# Side-chain changes in a minibinder against a TIGR03808 family protein

A methionine at the very start of the target chain meets hydrophobic side chains from two strands of a 63-residue minibinder. The target is a TIGR03808 family TAT-translocated repetitive protein from Devosiaceae. All structures and binding effects described here are computed, not measured.

Target sequence: MRLLGDPPQHHRHVRVSGNTCLRSGEVAIFSEFGFSGSLIADNLIDGAALGISMTNLDTGGRLAICSGNLVRNIAPASAVNPDTVPVGIFAEADAVVTGNIVEDVPGTGILAGWGPYLRDVLVTDNLVRNADIGIAASVAPGAGRARIAGNLITGARRHAIAGMAWSEVAAPDLVAEAAAHPHLAIGENTID

Starting binder: MKQTFNIEVELDADDPDDRFTIEFIDEDGDTITITANADGTVTIDSNGLDFTATVTARPVTRR

Computed backbone of the complex, before any changes:
Amino acid sequence: MRLLGDPPQHHRHVRVSGNTCLRSGEVAIFSEFGFSGSLIADNLIDGAALGISMTNLDTGGRLAICSGNLVRNIAPASAVNPDTVPVGIFAEADAVVTGNIVEDVPGTGILAGWGPYLRDVLVTDNLVRNADIGIAASVAPGAGRARIAGNLITGARRHAIAGMAWSEVAAPDLVAEAAAHPHLAIGENTID
Amino acid sequence: MKQTFNIEVELDADDPDDRFTIEFIDEDGDTITITANADGTVTIDSNGLDFTATVTARPVTRR
Repeated sequence: MRLLGDPPQHHRHVRVSGNTCLRSGEVAIFSEFGFSGSLIADNLIDGAALGISMTNLDTGGRLAICSGNLVRNIAPASAVNPDTVPVGIFAEADAVVTGNIVEDVPGTGILAGWGPYLRDVLVTDNLVRNADIGIAASVAPGAGRARIAGNLITGARRHAIAGMAWSEVAAPDLVAEAAAHPHLAIGENTID
Repeated sequence: MKQTFNIEVELDADDPDDRFTIEFIDEDGDTITITANADGTVTIDSNGLDFTATVTARPVTRR
């Protein structure tokens, strides 16, 4: 489900709530470009190449809330778009990601930021289970602030909390490496 | 298989070009496109006719 305003670069006051998205061939909920005051809440996503994507190619500073969603069964690839990578919830910038359940991801469970475009992302009070990378945040030069706290991460296959330089793992244990990345606040999380 | 599309959007009724589009693509590549226009009309296009859609529109009071 790709959300497009007019002009297609902007949409505001969008509420995506109580949706059931099953067996999506690509991104189940895709809020792309400039968004403002968006709510993505209480949705069920079961089967997608990427669960929820909140991307703003511009640095326009528009806020979104992503809360109370269940996201599971992410495919390792999209047959529809070869550029889509397996992520449970992707929040590039200006977003709060809280109180979600993310499970069964052959990639990153929750990804905060992309390259230098990370700005003001909260990842709090989520359950992330059986992802390759539980939660990740951008550590690329120029990346802005994120906070990762109060999450329960279980069954991470590669890394529980990692720093990313674009698509590459640059900090495989961001908890241990937190002092090297002062733009990130890694609070208390439970890792099993 | 039942999909649900519960989306609320604010459109400016004074801008006839203000519109909002939803695209859904299933695992077989079949698509549903829903467009909400500023005049209160909704258009639904589908190339995978296995879906039934019910659309309920309500006026939103502008502040």

Binder strand 1 forms backbone hydrogen bonds with target Arg15, Ser17 and Thr20, while strand 2 pairs with target Arg2, Leu4, Asp6 and Gly25. Each design mutates the parent sequence, meaning the best binder so far.

## 1. Gln3Tyr/Val9Lys

Binder Gln3, in a loop, touches target Leu22 and hydrogen-bonds to its backbone, while Val9 in strand 1 rests on target Val14. The pair of mutations is predicted to impair binding and is dropped. No reliable pose emerges, and either change could be responsible.

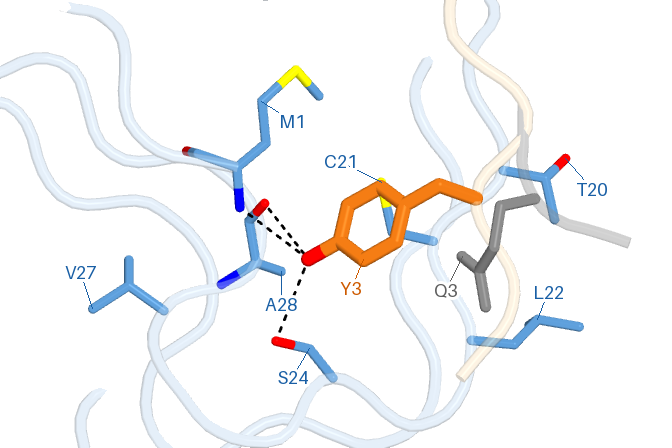
Gln3Tyr is shown with the old side chain in gray, the new one in orange and target residues, including Thr20, Cys21 and Leu22, in blue. The close-ups each come from a single predicted structure, whose polar contacts are dashed; the description keeps to bonds found in a majority of the models.

## 2. Glu8Lys/Val9Ala

In strand 1, Glu8 pairs with the backbone of target Arg15 and lies against that residue, while binder Val9 contacts target Val14. This design is expected to be a weaker binder and is set aside. Its placement is uncertain, but lysine may repel the arginine, and alanine offers less hydrophobic surface.

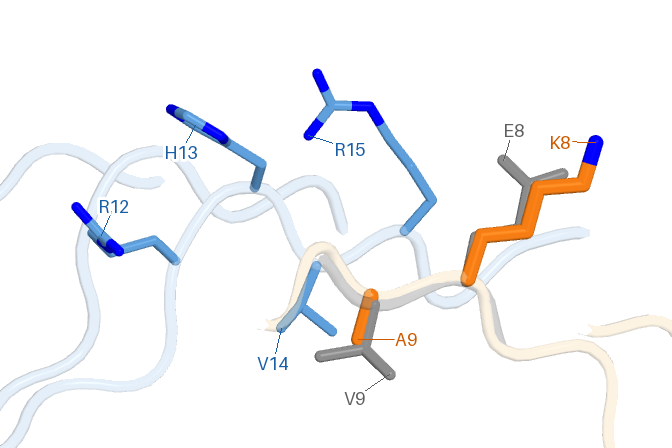
Glu8Lys/Val9Ala is shown beside target Arg12, His13, Val14 and Arg15.

## 3. Val9Gln

Binder Val9, the partner of target Val14, now changes alone. The predicted effect is negative, so valine stays. No dependable pose is available, but all three designs that replace this valine fare worse, suggesting a preference for its hydrophobic, strand-favoring side chain.

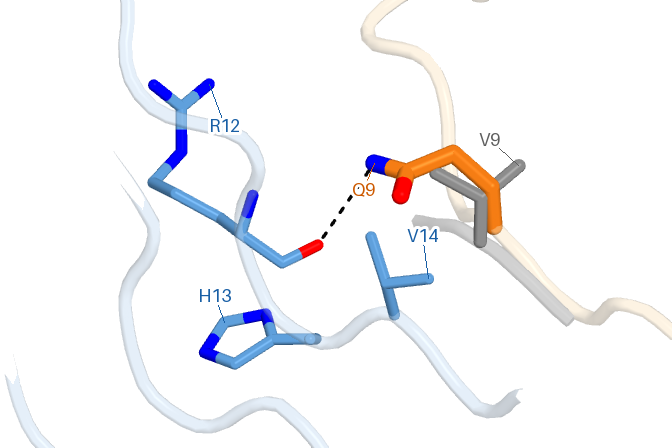
Val9Gln appears with target Arg12, His13 and Val14.

## 4. Glu8Thr

Threonine replaces the strand 1 glutamate that lies against target Arg15. The mutation is predicted to improve binding and enters the parent sequence. Thr8 keeps only the backbone bond, while contacts shift elsewhere: binder Met1 trades target Arg23 for Thr20 and Leu44, and binder Thr4 gains a hydrogen bond to target Thr20. The β-branched threonine may steady the pairing strand.

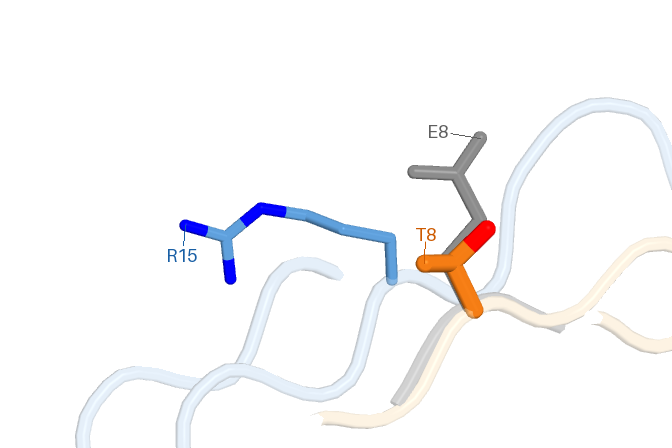
Glu8Thr is shown next to target Arg15.

## 5. Phe24Leu

Phe24, in binder strand 2, sits against target Met1 and Ser24. Leucine here is predicted to be severely damaging and is not kept. The complex cannot be modelled with confidence; a smaller, nonaromatic side chain may leave this space underfilled.

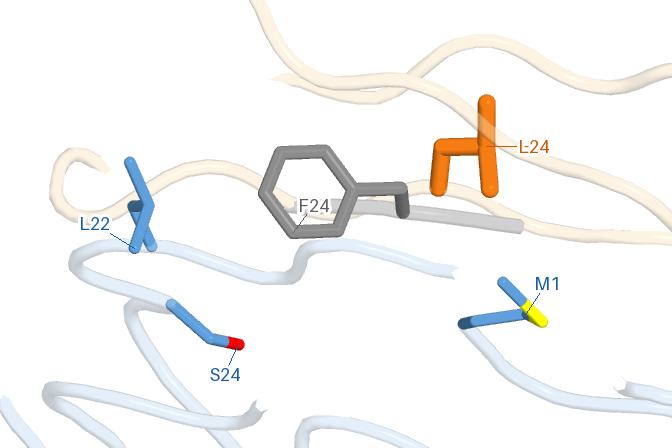
Phe24Leu is shown among target Met1, Leu22 and Ser24.

## 6. Phe24Trp

The same phenylalanine, touching target Met1 and Ser24, becomes tryptophan. This design is expected to be a much stronger binder and becomes the parent sequence. Trp24 rests on target Met1, and binder Asn6 gains packing against target Asn19. The larger ring may fill the site better, although the contacts alone do not explain so large a gain.

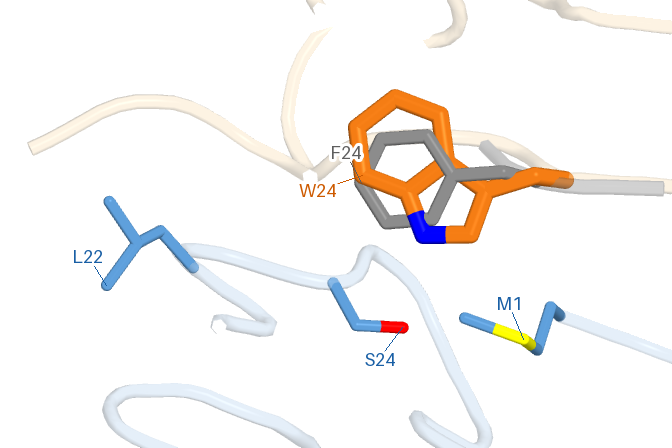
Phe24Trp is shown among target Met1, Leu22 and Ser24.

## 7. Phe20Leu/Glu27Ala

Phe20 in strand 2 contacts target Leu3, Leu4, His11 and Val14, while binder loop residue Glu27 forms a backbone bond and a salt bridge with target Arg23. Together the mutations are predicted to be advantageous, and both carry forward. Leu20 retains most of the old contacts, and Ala27 loses only the salt bridge. Binder Ile22 now reaches target Leu3, and binder Trp24 reaches target Cys21 and Leu22. This suggests a closer fit, though this design cannot apportion the credit.

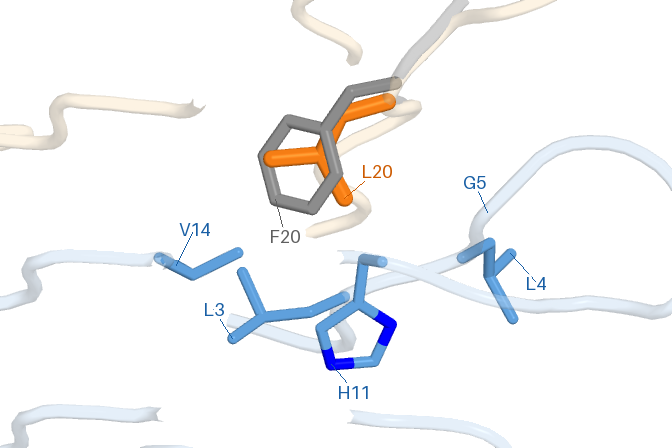
Phe20Leu appears with target Leu3, Leu4, His11 and Val14.

## 8. Lys2Gly

Binder loop residue Lys2 only grazes target Thr20 and Leu22. The predicted effect of glycine is negative, and lysine remains. Gly2 is equally peripheral, but binder Met1 loses target Leu44, and binder Trp24 loses target Cys21 and Leu22. Added flexibility may loosen this end of the interface.

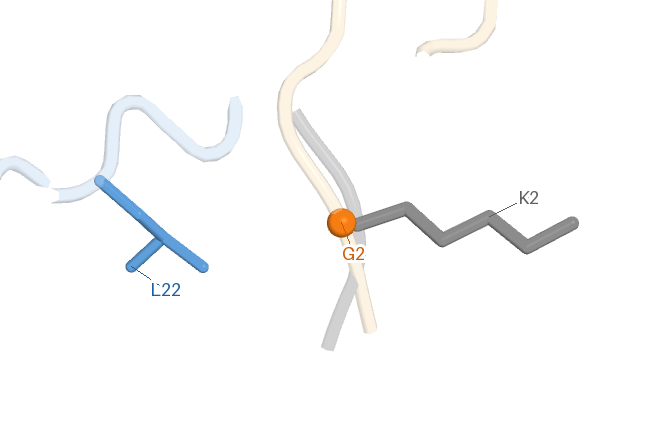
Lys2Gly is shown near target Leu22.

## 9. Glu10Lys/Asp28Val

Glu10 in strand 1 hydrogen-bonds to target His13, and binder loop residue Asp28 forms a salt bridge with target Arg23. Replacing both is predicted to impair binding greatly, so neither mutation is kept. No trustworthy pose results. Removing two acids and adding a lysine probably suits this arginine-rich surface poorly, but the individual effects are unresolved.

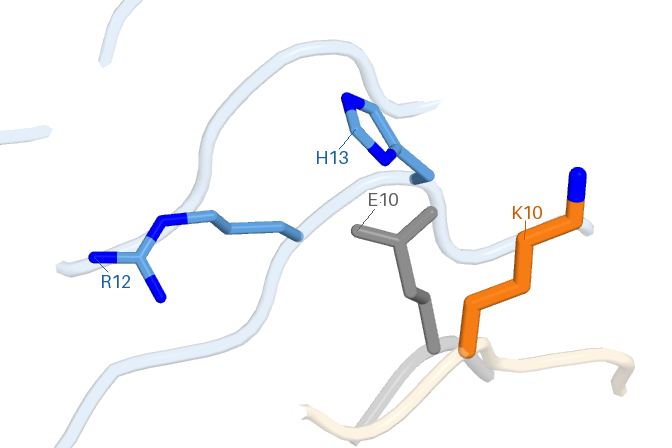
Glu10Lys is shown beside target Arg12 and His13.

## 10. Glu23Met/Asn37Tyr

Glu23 in strand 2 pairs with the backbone of target Arg2 and touches target Leu4, whereas Asn37 in binder strand 3 has no lasting target contact. The design is expected to be a much weaker binder and is discarded. Met23 keeps the backbone bond but leans onto target Arg2, and binder Trp24 loses target Leu22. These modest shifts do not readily explain the large loss.

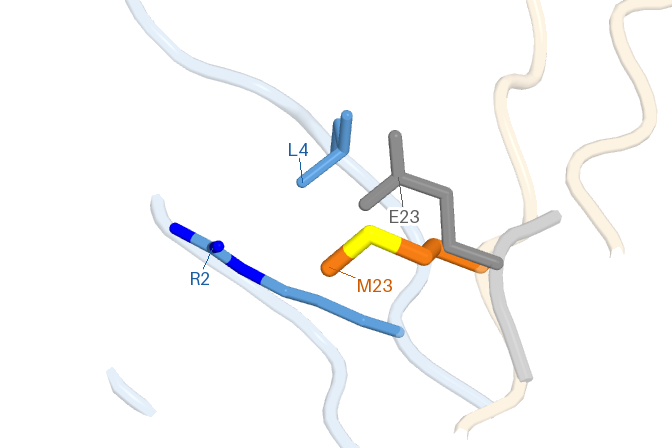
Glu23Met appears with target Arg2 and Leu4.

## 11. Glu23Met

Binder Glu23, beside target Arg2 and Leu4, now changes alone. Methionine is predicted to be tolerated without clear benefit, so the parent sequence stands. Met23 preserves both contacts, although binder Ile22 loses target Met1. The previous loss therefore probably involves Asn37Tyr, alone or in combination.

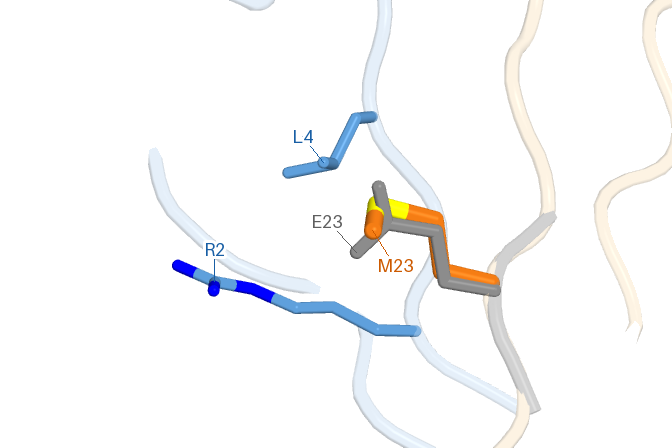
Glu23Met is shown beside target Arg2 and Leu4.

## 12. Glu23Met/Ile32Val

The same mutation near target Arg2 and Leu4 is joined by a shortening of Ile32, a binder strand 3 residue with no persistent target contact. The predicted effect is positive, and both are adopted. Met23 keeps the glutamate's contacts, and Val32 stays off the interface. Because Glu23Met alone is neutral, valine appears to supply or enable the gain, perhaps through packing within the binder.

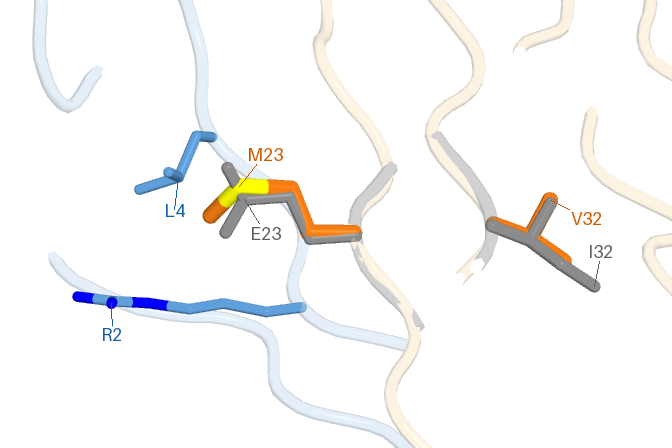
Glu23Met/Ile32Val is shown with target Arg2 and Leu4.

## 13. Ala27Glu

Binder Ala27, which touches target Arg23 and bonds to its backbone, reverts to glutamate. This is predicted to impair binding, so alanine stays. The salt bridge returns, but binder Trp24 exchanges its packing on target Cys21, Leu22 and Ser24 for a hydrogen bond to that serine. The charge pair may not compensate for a less well seated tryptophan.

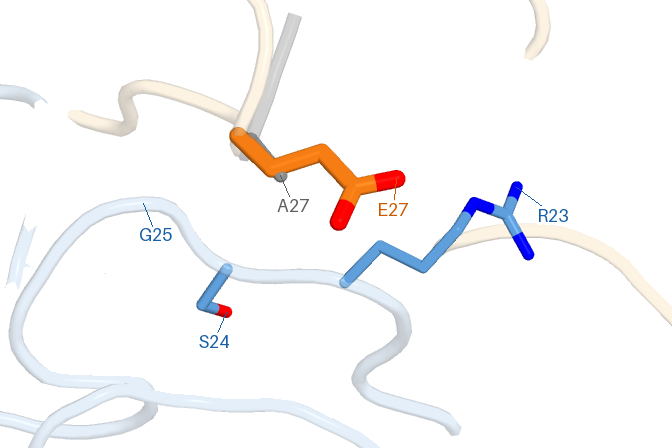
Ala27Glu appears beside target Arg23, Ser24 and Gly25.

## 14. Leu20Phe

Binder Leu20, now against target Leu3, Leu4 and His11, reverts to phenylalanine. The mutation is predicted to be damaging and is dropped. The ring adds a contact with target Val14, but binder Ile22 loses target Leu3, and binder Asp18 approaches the like-charged target Asp6. Extra bulk here may displace neighboring residues.

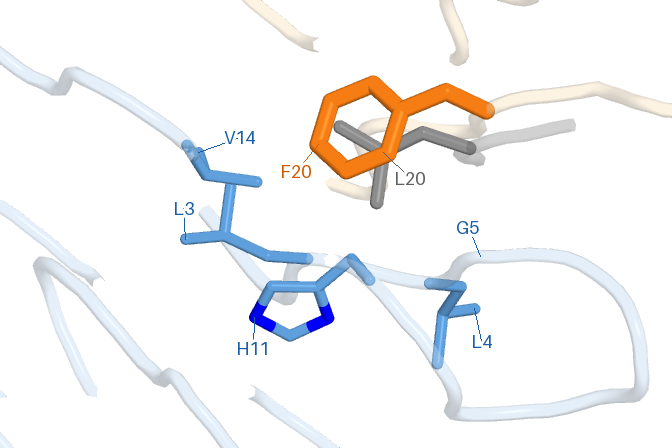
Leu20Phe is shown among target Leu3, Leu4, His11 and Val14.

## 15. Arg19Met

Arg19 in strand 2 engages target Asp6 through a backbone bond, packing and a salt bridge. The predicted effect of methionine is neutral, leaving the parent sequence unchanged. Met19 retains only the packing, which suggests that these polar interactions contribute little overall.

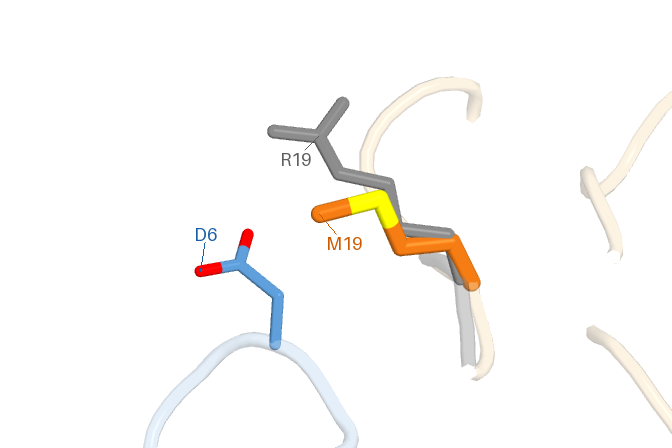
Arg19Met is shown next to target Asp6.

## 16. Ala27Asn

The binder loop alanine against target Arg23 becomes asparagine. The change is predicted to be tolerated, with no gain, and is not adopted. Asn27 keeps the backbone bond and packing, while binder Arg19 loses its side-chain contacts with target Asp6. Glutamate's disadvantage here may thus reflect its charge or length more than polarity itself.

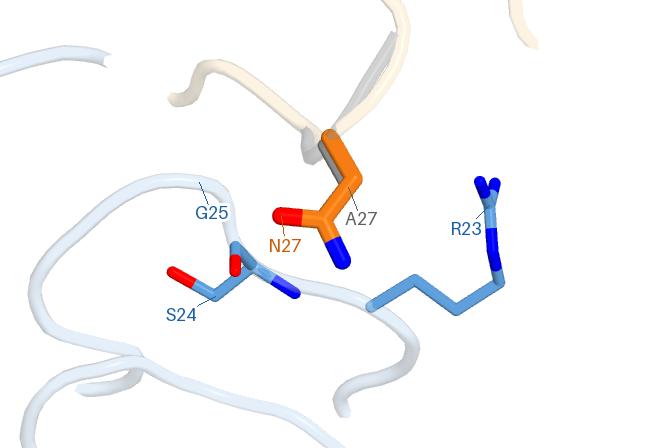
Ala27Asn appears with target Arg23, Ser24 and Gly25.

## 17. Asp17Leu

Binder loop residue Asp17 lightly brushes target Asp6 and Pro7. With leucine, the design is expected to be a far weaker binder, and aspartate is retained. Leu17 contacts target Pro8 and forms a backbone bond with target His10, while binder Arg19 and Ile25 lose packing on target Asp6 and Glu26, respectively. The new loop contacts may come at the cost of shifting strand 2.

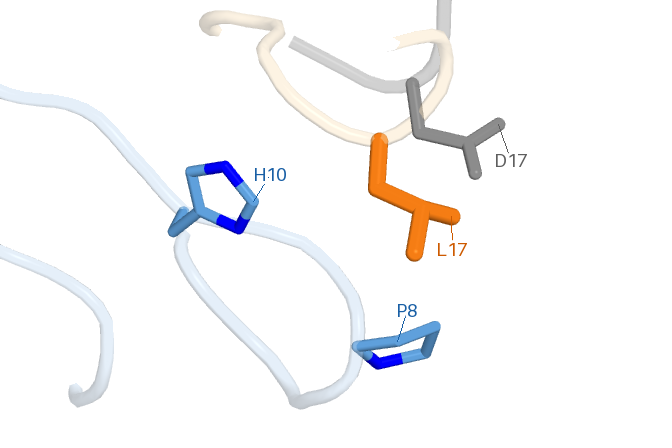
Asp17Leu is shown near target Pro8 and His10, with the old binder laid onto the new pose.

## The best design

Design 12 is the best overall and is expected to be a much stronger binder than the starting sequence. It carries Glu8Thr/Phe20Leu/Glu23Met/Phe24Trp/Glu27Ala/Ile32Val, and its interface is modelled with confidence.

Final binder: MKQTFNITVELDADDPDDRLTIMWIDADGDTVTITANADGTVTIDSNGLDFTATVTARPVTRR

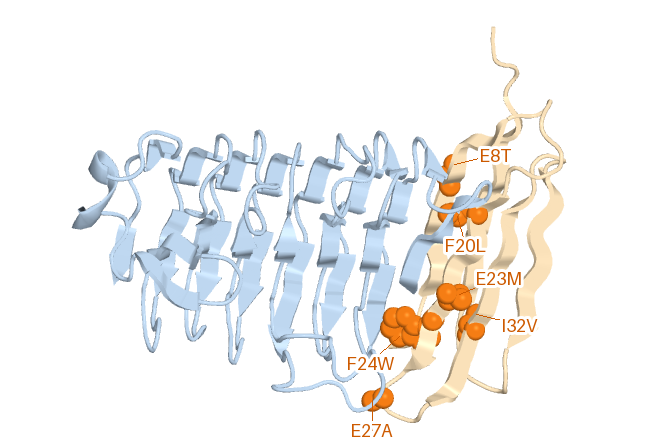
The final complex is shown with the target in pale blue, the binder in pale orange and the side chains that differ from the start as orange spheres.

## What this target wants from a binder

The predictions favor two strands that pair with the target backbone and gather binder Phe5, Ile7, Ile22 and Trp24 around target Met1. Tryptophan at position 24 gives the largest predicted gain and, in the final model, also touches target Cys21, Leu22, Ser24 and Ala28. Size preferences are local, since binder position 20 favors leucine over phenylalanine. Elsewhere on the binder, the predictions favor β-branched threonine at 8 and valine at 9, uncharged alanine or asparagine at 27, and valine at 32 alongside methionine at 23. Position 19 accepts arginine or methionine.

The predictions argue against leucine at binder positions 17 and 24, glycine at 2, glutamine at 9 and glutamate at 27. They also disfavor Glu10Lys/Asp28Val as a pair, and Asn37Tyr at least alongside Glu23Met. Overall, they favor preserving the strand pairing and the fit around binder Trp24 over adding an isolated contact or salt bridge.